# Editing a minibinder against Ran guanine nucleotide release factor

The starting design is a 67-residue minibinder that meets its target, metazoan Ran guanine nucleotide release factor, mainly through three helices. Every structure and binding effect here is computed rather than measured.

Target sequence: MSRPLFGGALSATIPPNSKDISELREIPDNQEAFAHTQTDQSIIIELLEYQNHVEDTQAARYHFEDLAGDNKSSATGSWEVCGVEPLLQYQLECSSAWLLSGAQLISKFSEEAKNTVNIHLGLFRLPQYSTDILVTFNDPVIISHLSSSSCALSGSAATAWTLQDFHTLLQSLRLLDPGVFG

Starting design: VLELAREDGSEVEFSEEEFDSERFERRMEEAIEEAEREGEEGSELFILLKFFYYNKRLFERYLEFQQ

The two are predicted to dock like this:
Amino acid sequence: MSRPLFGGALSATIPPNSKDISELREIPDNQEAFAHTQTDQSIIIELLEYQNHVEDTQAARYHFEDLAGDNKSSATGSWEVCGVEPLLQYQLECSSAWLLSGAQLISKFSEEAKNTVNIHLGLFRLPQYSTDILVTFNDPVIISHLSSSSCALSGSAATAWTLQDFHTLLQSLRLLDPGVFG
Amino acid sequence: VLELAREDGSEVEFSEEEFDSERFERRMEEAIEEAEREGEEGSELFILLKFFYYNKRLFERYLEFQQ
């Protein structure tokens, strides 16, 4: 479903079964945040200050490491970049666009097993507007029993957001009013 | 201060005085687990708790924004 973002200055296709966090609590004006209504998944769109000291090829990793550092107290502080590649299909006018896949490990205080959060970042660099647009997809994978592969994979579990849903969002992102950067 | 209402009318409250990343996370984990035990999945409380638990950096920014 195509949604207006940032007062209509941007738009994107948001996957189904999403809850707009701003409907529940006030959030900063530079964020749009969506939670899946049934899973632990979330998608955040952020308008960030352009990091002009970072080369385009390293920018997605820079933002991922910054985000992981800010979450350092949540677990072991263990995180990993699995890959970075150029984003090839998108509508947004930008100098470069990137897709990063990574993970963060979280140890719950009451459990010995670690939980993996798959994290995917879409990064659009707009130096002409002094802006890095960061789109984060948190995809937590909770495995309590590693040998039991039947966890959470019922046929109706197809309501979960997929990586393709995230790519569709990234491809749909449009800038309608550059005044939002002003 | 963040106040969240449960379906039974009671409240879960997170104040700035309690904001210490380890204690805060522990309290959030407990609240999430309790909501699961009580069958409150899908509630606004459950959604918000999970969202901020996995996006702790945004909750800190949320608190700073309120100042």
């Amino acid at each position: 479903m195509s949604r207006p973002l940032f007062g209509g200055a941007l738009s994107a296709t948001i996957p189904p079964n999403s809850k707009d966090i701003s409907e529940l609590r006030e959030i900063p004006d530079n964020q749009e945040a969506f939670a899946h209504t049934q899973t632990d998944q979330s998608i955040i769109i952020e308008l960030l200050e352009y990091q002009n000291h970072v080369e385009d090829t390293q920018a997605a990793r820079y933002h991922f490491e910054d985000l992981a550092g800010d979450n350092k107290s949540s677990a072991t502080g263990s995180w990993e970049v699995c890959g970075v590649e150029p984003l090839l299909q998108y509508q947004l006018e930008c100098s470069s666009a990137w897709l990063l896949s990574g993970a963060q490990l979280i140890s719950k205080f009451s459990e010995e097993a670690k939980n993996t959060v798959n994290i995917h970042l879409g990064l659009f660099r707009l130096p002409q507007y002094s802006t890095d647009i960061l789109v984060t997809f948190n995809d937590p994978v909770i495995i309590s029993h590693l040998s039991s592969s039947s966890c959470a994979l019922s046929g109706s579990a197809a309501t979960a957001w997929t990586l393709q849903d995230f790519h569709t969002l990234l491809q749909s992102l449009r800038l309608l009013d550059p005044g939002v950067f002003g | 201060v963040l106040e969240l209402a449960r379906e039974d009318g009671s409240e879960v409250e997170f104040s700035e005085e309690e904001f210490d990343s380890e204690r805060f996370e522990r309290r959030m984990e407990e609240a999430i687990e309790e909501a699961e035990r009580e069958g409150e999945e899908g509630s606004e409380l459950f959604i918000l708790l999970k969202f901020f638990y996995y996006n702790k950096r945004l909750f800190e920014r949320y608190l700073e924004f309120q100042q």

On the binder's second helix, Leu48 and Phe51 cover a largely hydrophobic patch around target Ile21, while Tyr54 rests against target Val117 and Pro140. In the following loop, binder Asn55 hydrogen-bonds to target Ser42 and Asn138. The third helix pairs binder Arg57 with target Glu46, and the first leans on target Phe109.

Below, residues belong to the binder unless marked as the target's.

## Variant 1

How does Leu2Asn/Leu4Trp/Glu29Tyr/Phe51Arg compare with the start?

It ranks far worse and cannot be placed reliably on the target. Phe51Arg is a plausible culprit, putting a charge where a ring lay against target Ile21, Ala33 and Ile44, but the edits are not separated.

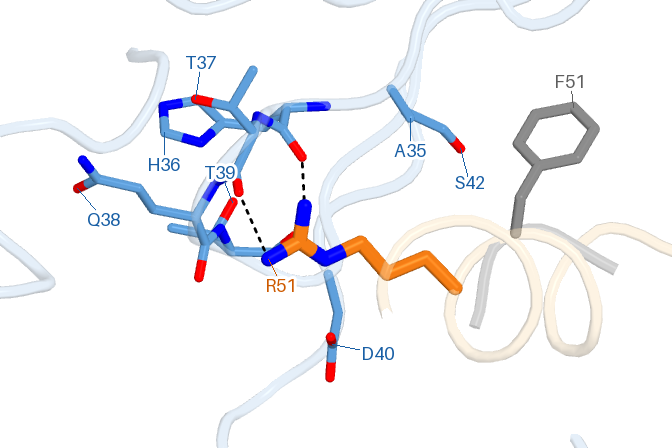
Phe51Arg near target Ala35, Asp40 and Ser42, with the old side chain gray, the new one orange and target residues blue. Only one of the repeated predictions is pictured each time, with dashes for its possible hydrogen bonds; a bond that most other predictions lack is treated as absent in the text.

## Variant 2

What does Glu3Arg/Leu58Ala do?

Predicted affinity increases, making this the current lead. In the first strand, position 3 keeps its backbone hydrogen bond to target Arg25. Ala58 largely withdraws from target Ile44, which Asn55 now touches, and Tyr54 gains a backbone hydrogen bond to target Asn138. The smaller side chain may let its neighbors settle closer.

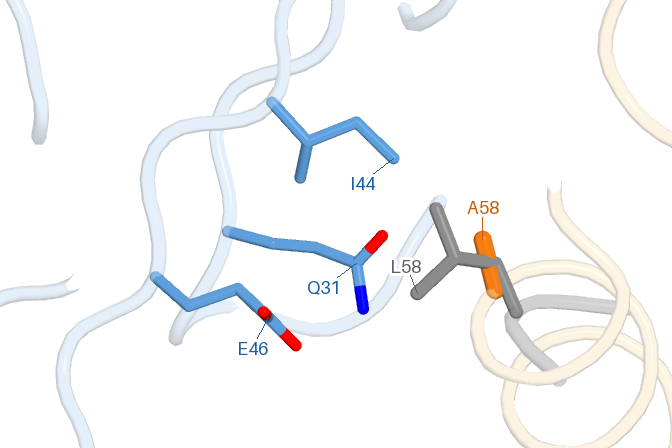
Leu58Ala beside target Gln31, Ile44 and Glu46.

## Variant 3

Where does Leu45Phe/Lys56Pro/Phe65Leu rank?

Predicted binding is essentially unchanged, so the edits are dropped. Position 45 makes no lasting contact either way, and Leu65 keeps the partners of Phe65. Pro56 loses a backbone hydrogen bond to target Asn71 but reaches target Ile106.

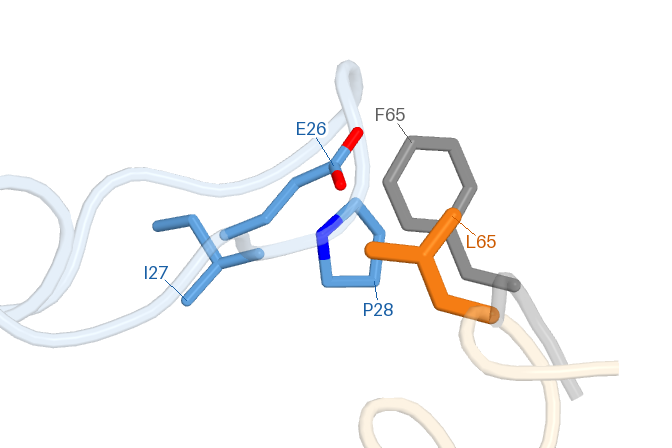
Phe65Leu against target Glu26, Ile27 and Pro28.

## Variant 4

Is Glu33Ile/Glu44Phe/Leu48Trp expected to help or hurt?

It is expected to hurt. Phe44 spreads over more surface, but Trp48 gives up target Ile21 and Arg25, and Ile33 loses the hydrogen bond to target Ser110. Tryptophan may be too bulky for leucine's place.

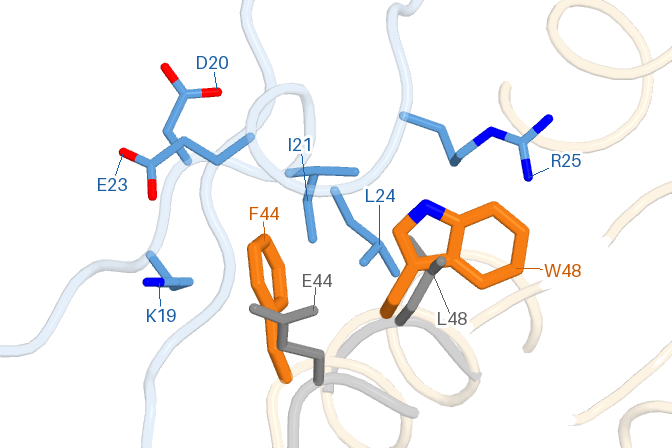
Glu44Phe/Leu48Trp near target Lys19, Ile21, Leu24 and Arg25.

## Variant 5

What happens with Phe65Leu alone?

The modelled interaction gets weaker. Leucine still lies on the target's Glu26–Pro28 loop, but Arg61 loses its salt bridge to target Glu46, and Arg3 its backbone hydrogen bond to target Arg25. The cost may come from a shift in how the binder sits.

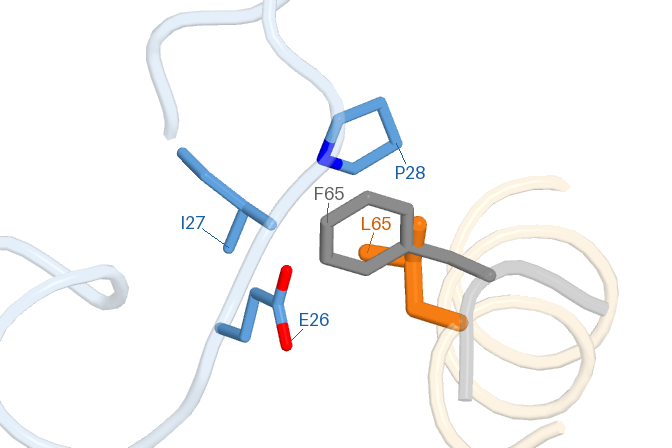
Phe65Leu beside the target loop of Glu26, Ile27 and Pro28.

## Variant 6

How does Ile47Leu fare?

It ranks better and becomes the current lead. This second-helix position keeps target Lys19 and adds target Ala35, although Tyr54 loses a hydrogen bond to target Asp40. Leucine branches farther from the backbone than isoleucine, which probably suits both this surface and the helix.

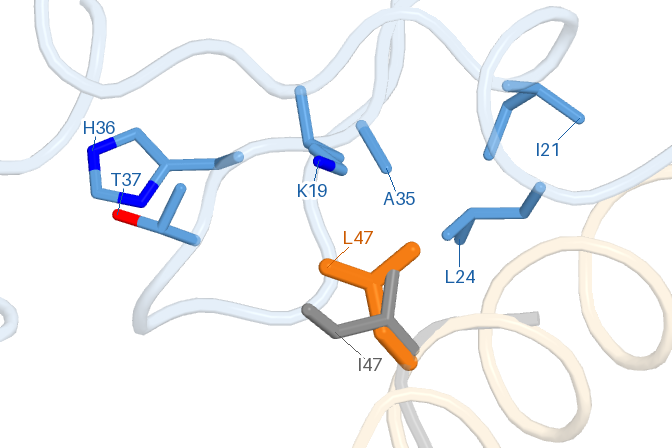
Ile47Leu near target Lys19, Ile21 and Ala35.

## Variant 7

What is the effect of Lys56Pro/Phe65Leu?

Predicted affinity decreases sharply. Pro56, lacking an amide hydrogen, loses the backbone hydrogen bond to target Asn71 and also leaves target Lys72, while Leu65 keeps its loop contacts. Unlike in variant 3, the proline does not pick up target Ile106, so its losses may go uncompensated.

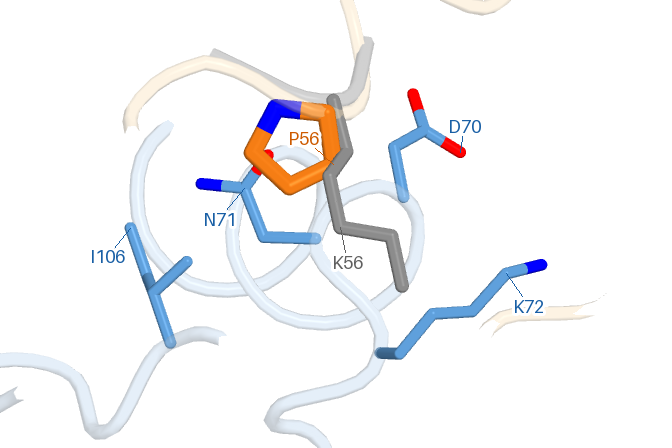
Lys56Pro near target Asn71, Lys72 and Ile106.

## Variant 8

Does Ala5Glu/Gln66Tyr change predicted binding?

Predicted binding is reduced. Glu5 only grazes target Arg25, while Tyr66 keeps the hydrogen bond to the backbone of target Glu26 and adds packing there. These contacts do not explain the decline.

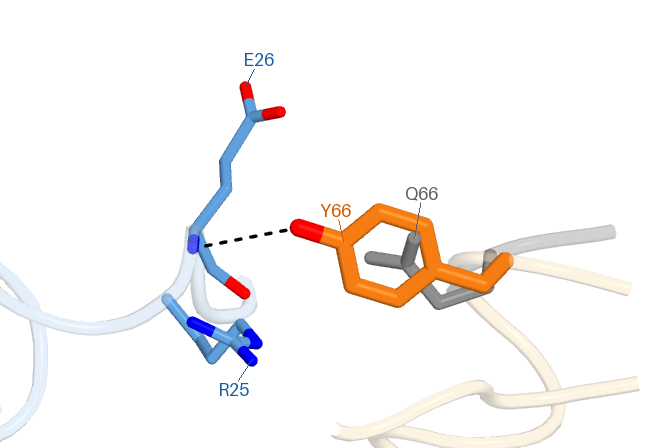
Gln66Tyr beside target Arg25 and Glu26.

## Variant 9

What follows from Leu4Asp/Asp20Trp/Arg57Asn/Tyr62Trp?

The variant ranks far worse, with no dependable bound arrangement. Arg57 had formed salt bridges with target Glu46, Asp66 and Asp70, which a short, neutral asparagine cannot replace. That loss probably matters, though the other edits may contribute.

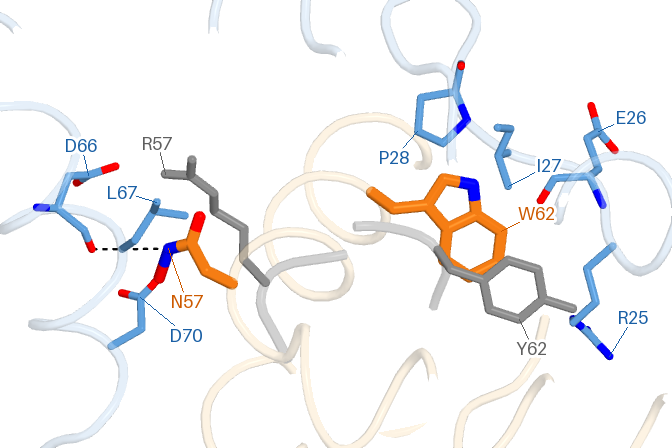
Arg57Asn/Tyr62Trp with target Arg25, Glu26, Asp66 and Asp70.

## Variant 10

How does Leu45Phe/Gln66Tyr compare with the current lead?

It ranks about level and is not kept. Phe45 again finds no stable partner. Tyr66 preserves the hydrogen bond to target Glu26 and touches target Arg25 as Tyr62 leaves it, perhaps an even exchange.

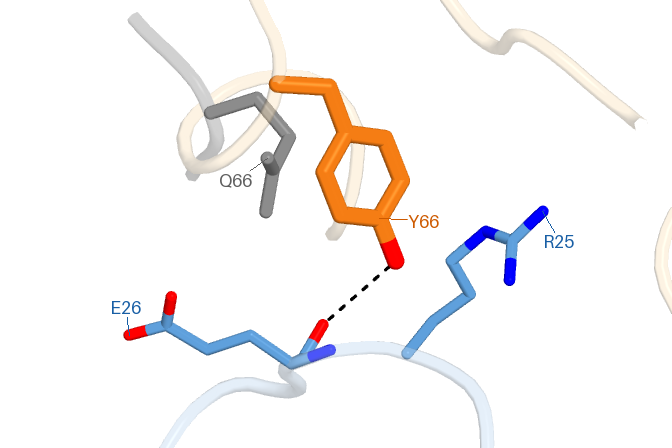
Gln66Tyr near target Arg25 and Glu26.

## Variant 11

What does Tyr62Met do by itself?

The modelled interaction gets much weaker. This third-helix position leaves target Arg25 and Glu26 for target Ile27. In this background, flexible methionine seems to support the target loop less well than the aromatic ring.

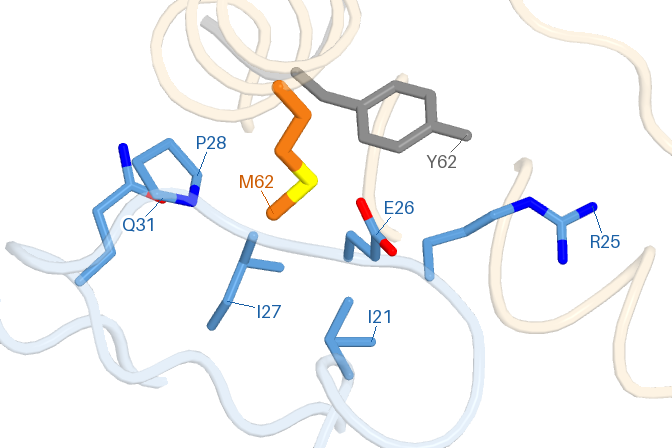
Tyr62Met near target Arg25, Glu26 and Ile27.

## Variant 12

Which way does Asp20Ser/Lys50Asn/Gln66Tyr move predicted affinity?

Predicted affinity decreases steeply. Asn50 trades a salt bridge with target Asp40 for a hydrogen bond to target Lys108, and Tyr54 loses its backbone bond to target Asn138. Since Asp20 made little contact and Tyr66 keeps its hydrogen bond, the missing lysine is the likeliest cause.

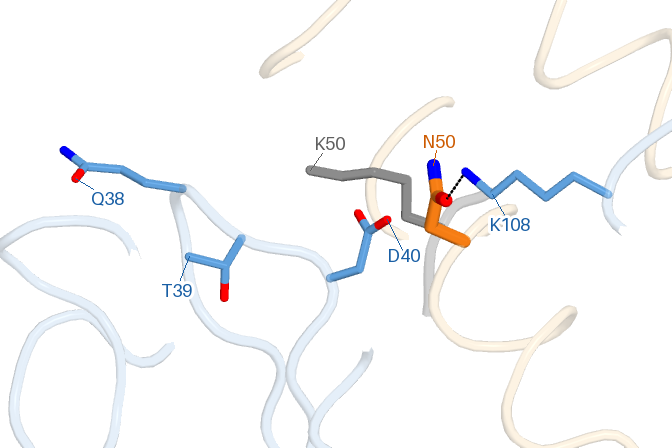
Lys50Asn near target Thr39, Asp40 and Lys108.

## Variant 13

What is expected of Lys50Ala/Phe51Tyr/Asn55Gly?

It is expected to hurt badly, and no convincing complex emerges. The edits remove the side chains that bonded to target Asp40, Ser42 and Asn138, and add a hydroxyl at a mostly hydrophobic patch. Any of these could be responsible.

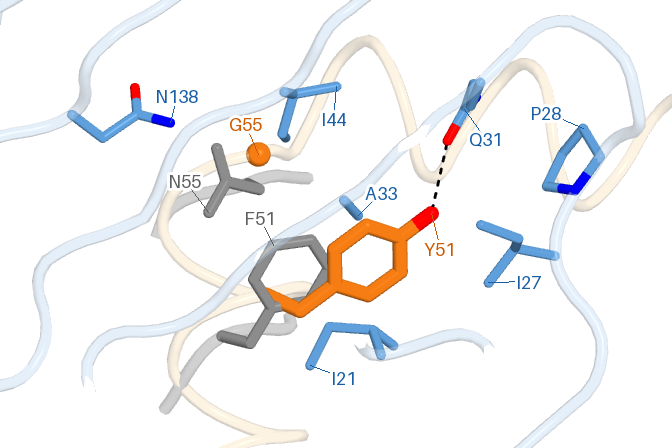
Phe51Tyr/Asn55Gly near target Ile21, Ala33, Ile44 and Asn138.

## Variant 14

How does Arg3Trp/Leu47Gln/Tyr53Leu/Gln66Asn turn out?

Predicted binding is greatly reduced. Positions 3 and 66 lose their hydrogen bonds to target Arg25 and Glu26, although Leu53 settles against target Lys108. Polar Gln47 leaves target Ala35, and Leu48 lifts off target Ile21 and Leu24, suggesting that this hydrophobic edge loosens.

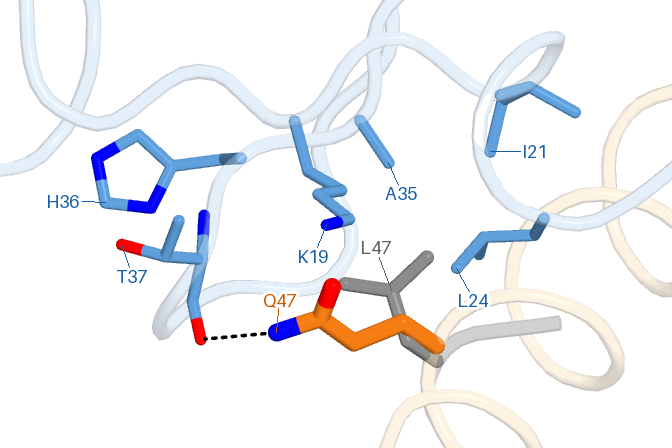
Leu47Gln near target Lys19, Leu24, Ala35 and Thr37.

## Variant 15

Where does Arg26Gln/Arg57Phe stand?

It ranks far worse. Phe57 retains packing against target Leu67 and Asp70 but forms no salt bridges, which suggests that this acidic site needs charge as well as bulk. Gln26 also loses target Phe109, so the blame may be shared.

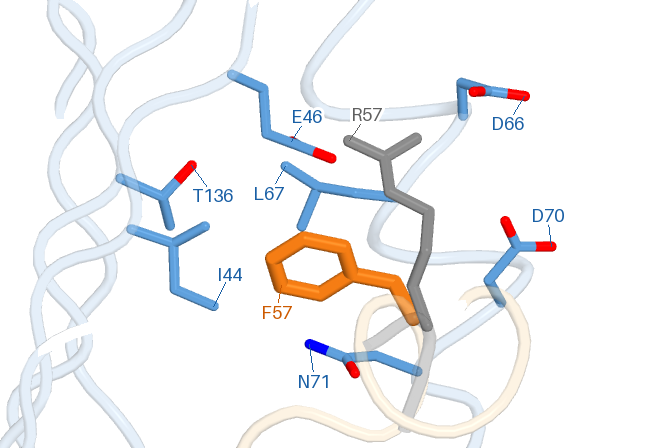
Arg57Phe among target Glu46, Asp66, Leu67 and Asp70.

## Variant 16

What comes of Glu22Arg/Lys56Ser/Arg57Lys?

The modelled interaction becomes far weaker. Arg22 only brushes target Ala75, and Ser56 hydrogen-bonds to target Asn71 but leaves target Lys72. Lys57 keeps the salt bridge to target Asp70 while losing target Glu46 and Asp66, so arginine's broad guanidinium group may matter beyond its charge.

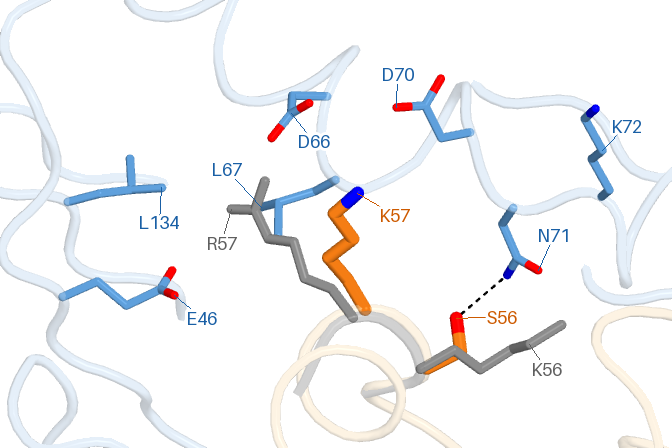
Lys56Ser/Arg57Lys near target Glu46, Asp66, Asp70 and Asn71.

## Variant 17

What does Lys56Pro/Glu60Arg/Gln66Tyr yield?

Predicted binding is improved, and this becomes the current lead. Pro56 loses its backbone hydrogen bond but reaches target Ile106, Tyr66 keeps its bond to target Glu26, and Phe19 newly engages target Lys72. Arg60 has no regular partner, though its charge may suit the acidic surface facing this helix. No single edit can take the credit.

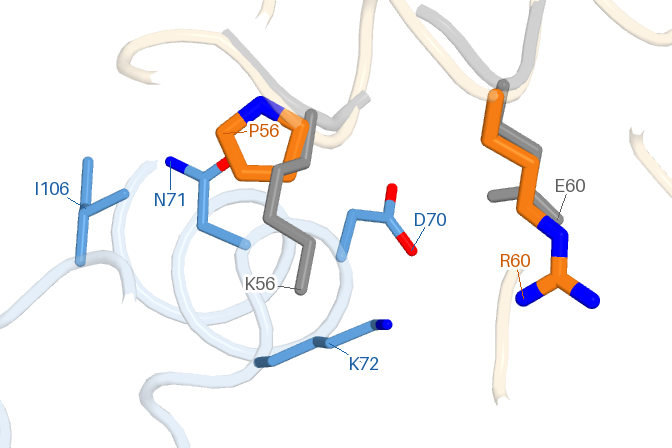
Lys56Pro/Glu60Arg with target Asp70, Asn71, Lys72 and Ile106.

## Variant 18

How does Ala5Glu/Met28Val/Tyr62Met/Phe65Leu perform?

Predicted affinity increases, and the edits are kept. Met62 gives up target Pro28 and Gln31 to lie against target Ile21 and Ile27, while Leu65 holds its loop contacts. Glu5 and Val28 make little or no contact, and Glu25 gains a salt bridge to target Lys72. Tyr62Met and Phe65Leu each ranked worse alone, so their effects may depend on their neighbors, though the contacts do not settle why.

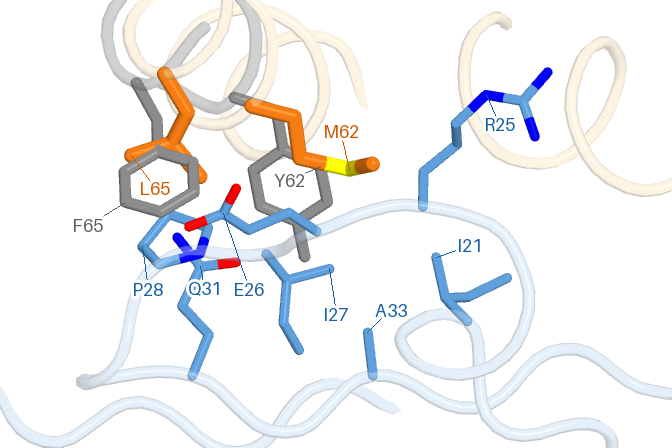
Tyr62Met/Phe65Leu near target Ile21, Glu26, Ile27 and Pro28.

## The resulting design

Variant 18 is the best overall, ranking far better than the start, with a confidently predicted interface. It carries Glu3Arg/Ala5Glu/Met28Val/Ile47Leu/Lys56Pro/Leu58Ala/Glu60Arg/Tyr62Met/Phe65Leu/Gln66Tyr.

Final sequence: VLRLEREDGSEVEFSEEEFDSERFERRVEEAIEEAEREGEEGSELFLLLKFFYYNPRAFRRMLELYQ

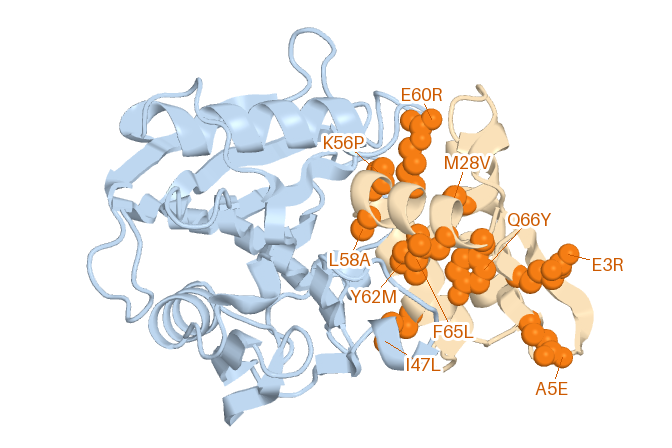
The final complex, with the target pale blue, the binder pale orange and side chains that differ from the start as orange spheres.

## What this target wants

The predictions favor a hydrophobic center, with Leu47, Leu48 and Phe51 covering target Ile21, Leu24, Ala35 and Ile44. Beside it they favor precise polar partners: Lys50 and Tyr54 for target Asp40, Asn55 for target Ser42 and Asn138, and Arg57, backed by Arg61, for the target's acidic Glu46, Asp66 and Asp70. A small residue at 58 appears to suit the fit.

Positions 56, 62, 65 and 66 are best judged in combination, since their final residues improve the ranking only alongside other edits. Without those companions, aromatic rings at 62 and 65 are favored against the target's Arg25–Pro28 loop.

The predictions argue against more polar side chains at 47 or 51, extra bulk at 48, and replacing Lys50, Asn55 or Arg57, even with lysine at 57. Each of these cautions is inferred from variants carrying several edits.